Side-chain replacements in a nanobody against a gamma-butyrobetaine hydroxylase-like domain

The starting design was a 117-residue nanobody, modelled against two stretches of strand in a gamma-butyrobetaine hydroxylase-like N-terminal domain-containing protein. All structures and outcomes here came from comparing computed models of the complex, not from measurement.

Target sequence: MSIGNPQPTSLNARTQSRVLEVAFDDGKEFSLPFELLRVSSPSAEVRGHGPGQETLQTGKRDVGIVGIEPVGNYAIKPIFSDQHSSGIFTWDYLYWLGENQAQVWQEYLEKLQAAGFAGETGRDAPMPVKGGGSCGTKH

Starting nanobody: QLQLVESGGGLVQAGGSLRLSCTASGSTKRMGWFRQGPGKEREFVASIQWSFGIDMYVDSVKGRFTISRDNAKNTLYLQMNSLKSEDTAVYYCAAADSYELDDWDHWGKGTRVTVSS

Predicted complex (target, then binder):
Amino acid sequence: MSIGNPQPTSLNARTQSRVLEVAFDDGKEFSLPFELLRVSSPSAEVRGHGPGQETLQTGKRDVGIVGIEPVGNYAIKPIFSDQHSSGIFTWDYLYWLGENQAQVWQEYLEKLQAAGFAGETGRDAPMPVKGGGSCGTKH
Amino acid sequence: QLQLVESGGGLVQAGGSLRLSCTASGSTKRMGWFRQGPGKEREFVASIQWSFGIDMYVDSVKGRFTISRDNAKNTLYLQMNSLKSEDTAVYYCAAADSYELDDWDHWGKGTRVTVSS
């Protein structure tokens, strides 16, 4: 594993194939499905505010990317077709996803199964609608 | 008003190369190339995000075309290698004021590329 922080040399969003292609200056190249990015978004909506607070993402099989914003010189913020745009994907996180893609995807499928979805049906199930939409005053 | 001026089009034999240029009169968030072949709709070819150099390509040109930019000159380039007859088109420079991938706000007049067999 490289000691330095690999930097991207290209990023290519292929909207028809729904993959983000990322090449790094250490010569590695990754193809990251939009669905993988969406369900693994490093946002509070997905991750919550600490370990064990993650929200299982469903219904993202056909999600697209409709925009990509730069964040400083260290990250991107994809704008997804389901209006999720709060995930800041650092170069280190994209690299890690690239190296661990199969494991991350397998763990996601296992979470769907543990939540009671048969096969891959959770990829098509809508996200639960929160009744009452409380802003939630937390003490 | 942002102006885009293309150059570098011409006649080239199949297998050959051309380099297109597009100079912008001011700053923009993304720039790209579209093309319109005879009797066809205008189609996306490639784009680059100005701050990071994030690039995109239509599948048919990936590996043959390279988009790049020179920030100091406000100039966009398209290096076209291994040209095929189906690459024959008028090539248009475009620029966008947003990061939304389908939003294109400014267009050049185009430069003609003809690939002969």

Numbering runs sequentially along each chain, without an antibody scheme. The binder's Asp55, Tyr99 and Leu101 made backbone-to-backbone hydrogen bonds with the target's Leu11, Ile68 and Val66, respectively. Binder Phe52 rested against target Pro70, Ile76 and Trp91, while binder Asp59 and Lys62 formed salt bridges with target Arg14 and Glu21. Each mutant was built from, and compared with, the best design so far, called the template.

Replacing tyrosine 99 with aspartate seemed to hurt predicted binding. The ring had lain against target Ile68, Glu69 and Pro70, and the mutant could not be placed reliably. Aspartate probably sacrificed that packing while bringing a negative charge near Glu69.

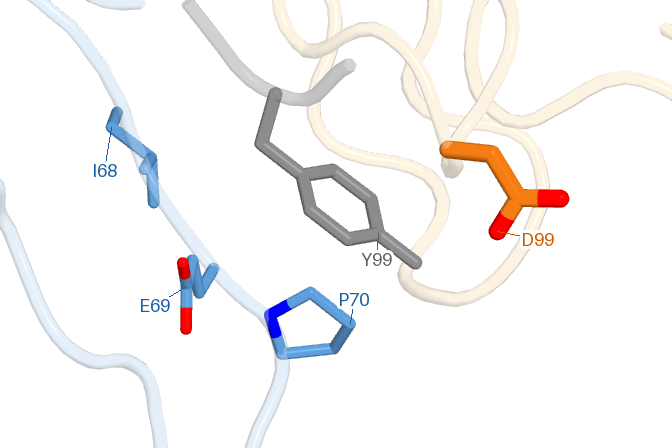
Tyrosine 99 to aspartate, overlaid on the template's pose, with the old side chain gray, the new one orange, and target Ile68, Glu69 and Pro70 blue. Here and below, any dashes link polar atoms that lie close in one sampled model; the description keeps to bonds found in a majority of the models.

For methionine 56 to phenylalanine, the predicted consequence for complex formation was a loss. Methionine had touched target Ala13, whereas the mutant had no dependable placement. A rigid ring may have fitted poorly where a flexible chain could adjust.

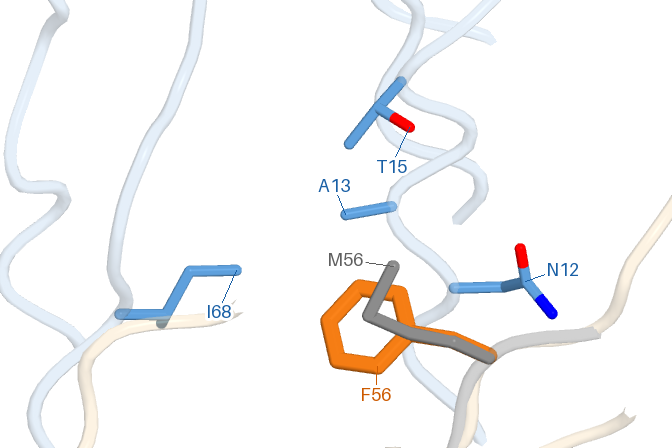
Methionine 56 to phenylalanine, overlaid on the template's pose, near target Asn12, Ala13, Thr15 and Ile68.

Computed together, glutamine 49 to isoleucine, isoleucine 54 to threonine and aspartate 55 to threonine gave weaker binding. Gln49 had contacted target Ile68 and Pro70, and the other two had met target Leu11. The new arrangement was uncertain, and no single replacement could be blamed.

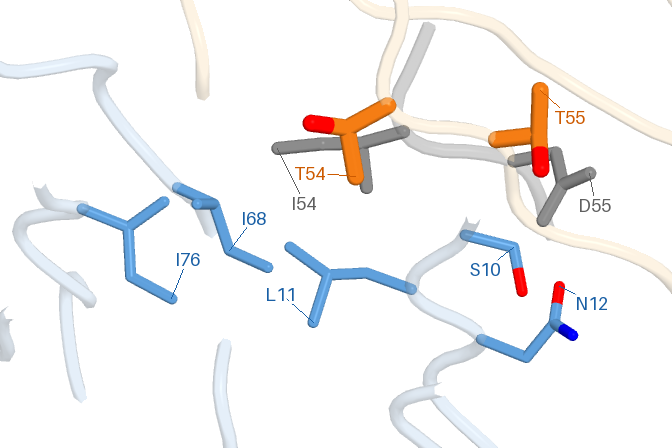
Aspartate 55 and isoleucine 54, each changed to threonine, near target Ser10, Leu11, Asn12, Ile68 and Ile76.

With glutamate 100 changed to leucine, the nanobody was predicted to bind better than the template. Glutamate had only grazed target Val66 and Gly67, while leucine settled against Val66 and Ile79. Covering those nonpolar side chains apparently outweighed the lost contact between binder Gln49 and target Pro70. This mutant became the template.

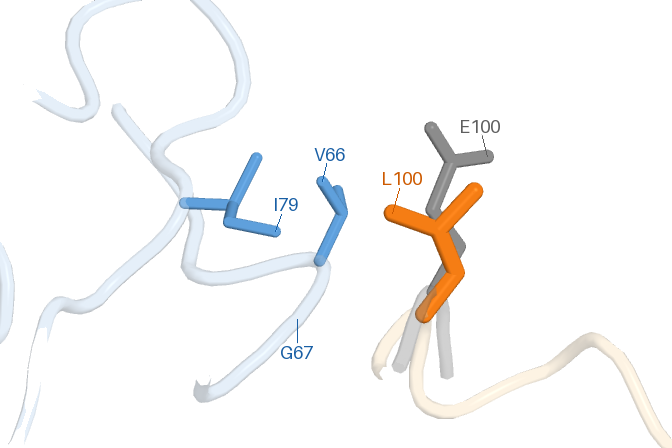
Glutamate 100 to leucine, beside target Val66, Gly67 and Ile79.

Aspartate 55 to alanine appeared to help modelled binding greatly. The backbone bond to target Leu11 remained, and binder Met56 lost touch with target Ala13, so the contacts did not explain the gain. Perhaps a small, uncharged side chain was easier to accommodate where the backbones met. Alanine was carried forward.

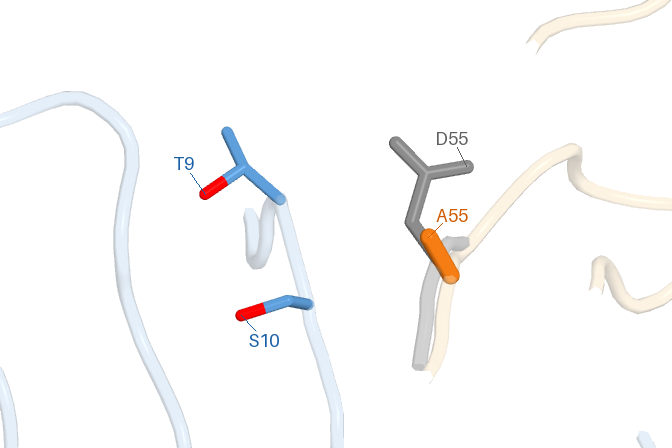
Aspartate 55 to alanine, beside target Thr9 and Ser10.

Combining phenylalanine 52 to methionine, isoleucine 54 to leucine and tyrosine 99 to arginine brought a large predicted loss in complex formation. In the template, Phe52 and Tyr99 both met target Pro70, and Ile54 now reached target Pro8, Ser10, Leu11 and Trp91. No convincing complex emerged for the mutant, and the three effects could not be separated.

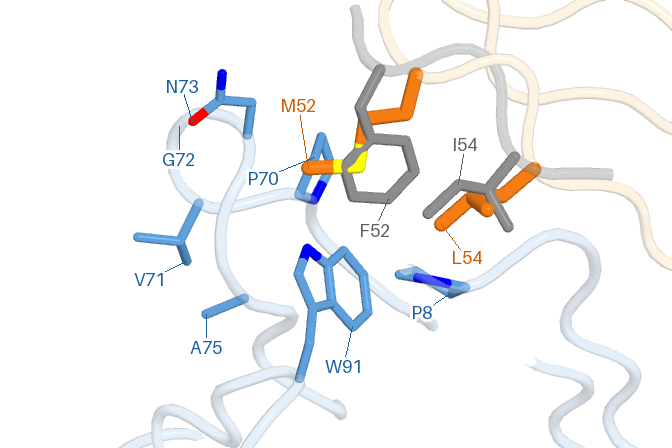
Phenylalanine 52 to methionine and isoleucine 54 to leucine, with target residues including Pro8, Pro70 and Trp91.

The computed result for leucine 101 to glycine was much weaker binding. Leucine had packed against target Val66 and Gly67 besides making its backbone bond, and the mutant's position was unresolved. Glycine can make the same bond, so lost packing or a floppier loop seemed the likelier cause.

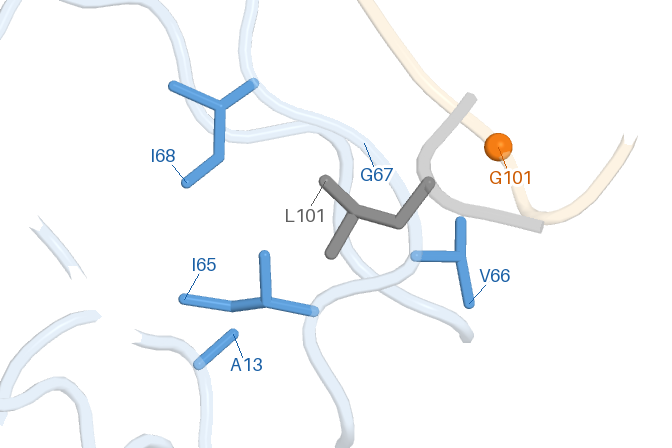
Leucine 101 to glycine, overlaid on the template's pose, near target Ala13 and Ile65 through Ile68.

A mutant carrying glutamine 49 to isoleucine, phenylalanine 52 to isoleucine and isoleucine 54 to valine was expected to bind better than the template. Position 49 traded a hydrogen bond to the target's Ile68 backbone for packing against Ile68 and Pro70. The smaller Ile52 still met target Pro70 and Trp91, and Val54 still met target Ser10 and Leu11. Compact, branched side chains may have suited this largely nonpolar surface, though none could take individual credit. All three entered the template.

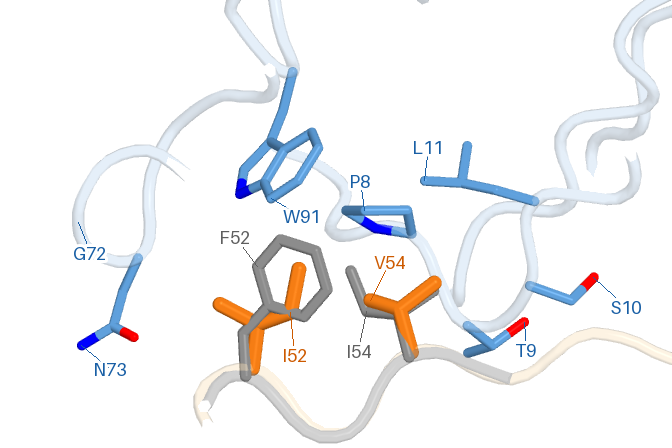
Phenylalanine 52 to isoleucine and isoleucine 54 to valine, with target residues including Ser10, Leu11 and Trp91.

Alanine 55 to threonine looked harmful to predicted binding. Alanine by now made backbone bonds with target Thr9 and Leu11, but threonine kept only the latter. Its branched side chain may have hindered the close approach of the backbones.

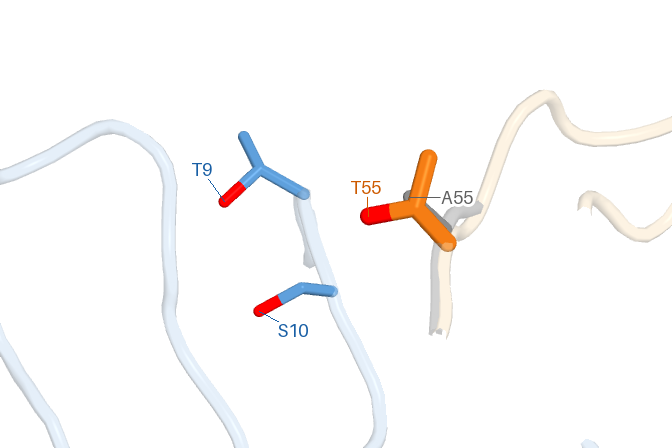
Alanine 55 to threonine, beside target Thr9 and Ser10.

Glycine 53 to serine made no appreciable difference to modelled complex formation. Both residues merely brushed target Thr9, presumably leaving the added hydroxyl little to do. The template kept glycine.

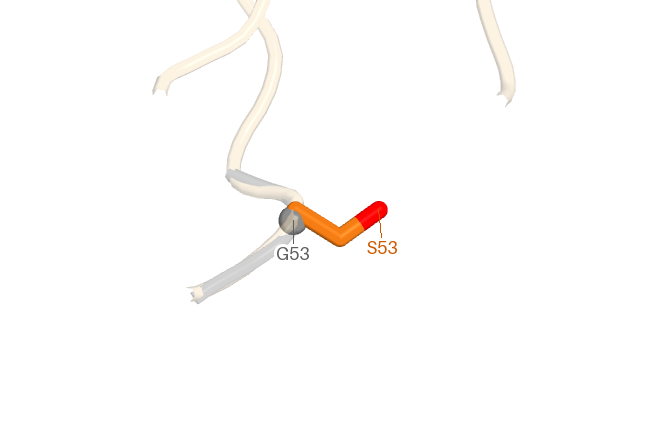
Glycine 53 to serine, with no target residue close enough to be drawn.

For methionine 56 to tyrosine, computed binding was weaker. Methionine now leaned on target Ile68, whereas tyrosine lay against Leu11 and Asn12 and hydrogen-bonded to the Ala13 backbone. Binder Asp59 no longer sat near the like-charged target Glu21, but binder Tyr57 lost its backbone bond to target Arg14. The new contacts apparently did not repay those given up.

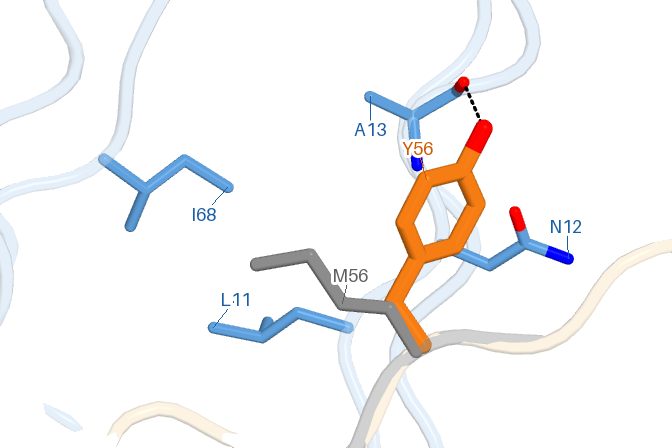
Methionine 56 to tyrosine, among target Leu11, Asn12, Ala13 and Ile68.

Leucine 101 to phenylalanine left the binder about level with the template in predicted affinity. The ring kept leucine's contacts with target Val66 and Gly67 and also reached Ala13, Ile65 and Ile68. Leucine, which was retained, seemingly supplied enough packing already.

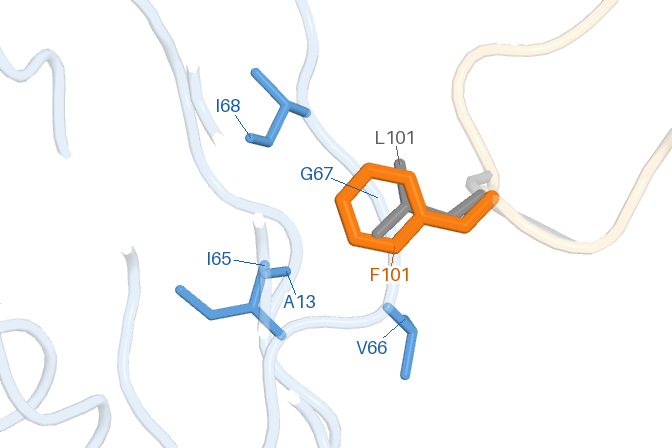
Leucine 101 to phenylalanine, near target Ala13 and Ile65 through Ile68.

Together, alanine 55 to leucine, methionine 56 to valine and leucine 101 to serine seemed to hurt predicted binding badly. Position 55 lost its bond to target Thr9, position 56 left target Ile68 and scarcely reached Leu11, and binder Tyr57 let go of target Arg14. Ser101 added a hydrogen bond to the target's Val66 backbone but gave up leucine's packing. Any of these losses could have contributed.

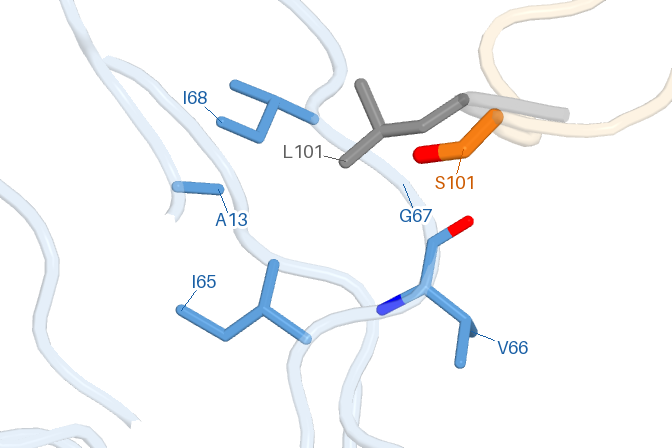
Leucine 101 to serine, near target Ala13 and Ile65 through Ile68.

The predicted effect of isoleucine 52 to leucine on complex formation was negligible. Both isomers covered target Pro70 and Trp91, and leucine's extra contact with Asn73 brought no evident benefit. Isoleucine stayed.

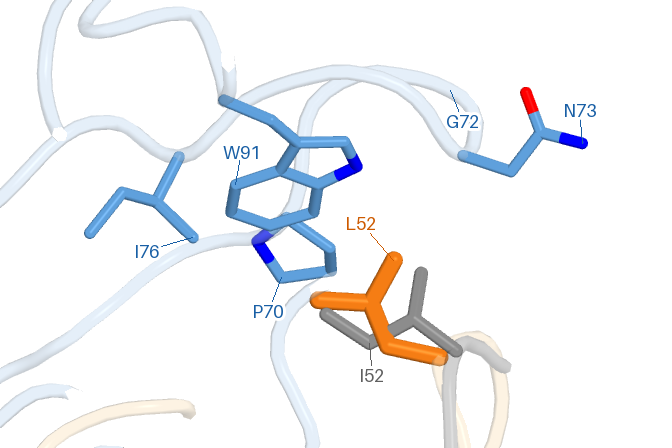
Isoleucine 52 to leucine, with target residues including Pro70, Asn73 and Trp91.

Methionine 56 to histidine was computed to weaken binding. Histidine abandoned target Ile68 to touch and hydrogen-bond with Asn12. As with tyrosine, binder Asp59 parted from target Glu21, and binder Tyr57 lost its bond to target Arg14. This again suggested that a ring here disturbed the local fit.

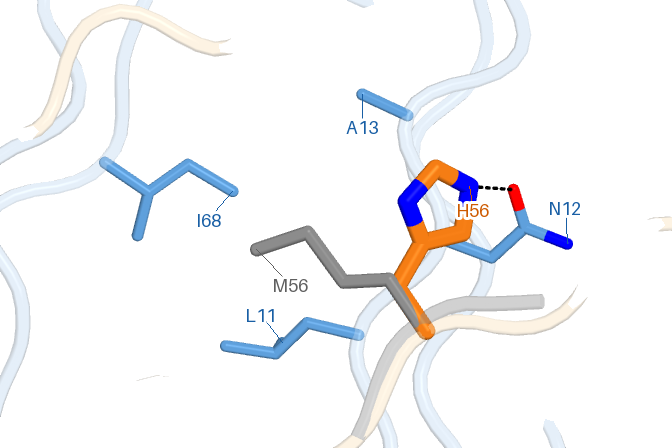
Methionine 56 to histidine, among target Leu11, Asn12, Ala13 and Ile68.

With serine 51 changed to lysine, expected binding was on par with the template. Serine had hardly reached target Pro70 and Asn73, while lysine lay against Pro70 and Gly72. The cost of restraining a long, flexible chain may have offset that packing, and lysine was not kept.

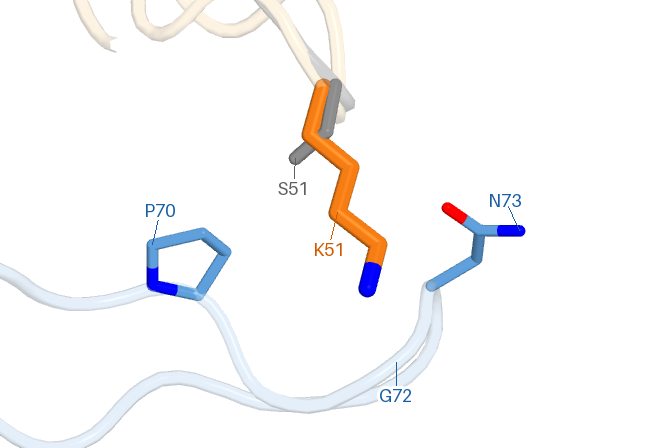
Serine 51 to lysine, beside target Pro70, Gly72 and Asn73.

The best design overall carried glutamine 49 to isoleucine, phenylalanine 52 to isoleucine, isoleucine 54 to valine, aspartate 55 to alanine and glutamate 100 to leucine. It was predicted to bind far better than the starting nanobody, with a confidently modelled interface.

Final nanobody: QLQLVESGGGLVQAGGSLRLSCTASGSTKRMGWFRQGPGKEREFVASIIWSIGVAMYVDSVKGRFTISRDNAKNTLYLQMNSLKSEDTAVYYCAAADSYLLDDWDHWGKGTRVTVSS

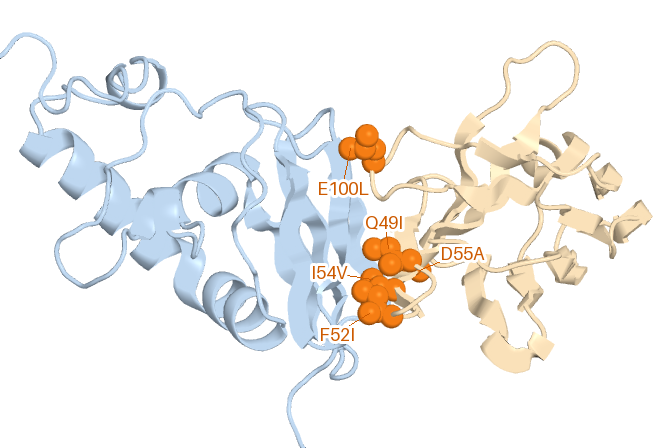
The whole final complex, with the target pale blue, the binder pale orange and side chains that differ from the start as orange spheres.

Against this target, the predictions favored backbone pairing supported by nonpolar packing. Binder position 55 did best as a small alanine, bonded to target Thr9 and Leu11. Position 56 did best as a flexible methionine against target Ile68, with neighboring Tyr57 bonded to target Asn12 and Arg14. Along the target's Val66 to Pro70 stretch, the preferred binder residues were tyrosine at 99, leucine at 100 and a substantial hydrophobe, leucine or phenylalanine, at 101. Branched aliphatic residues at 49, 52 and 54 were favored as a set. The salt bridges from binder Asp59 and Lys62 persisted but were never tested.

The predictions argued against rings at 56, aspartate or threonine at 55, acidic residues at 99 or 100, and removing the side chain at 101. Replacements at 51 and 53 mattered little, and new hydrogen bonds did not rescue mutants that had lost existing packing and backbone bonds.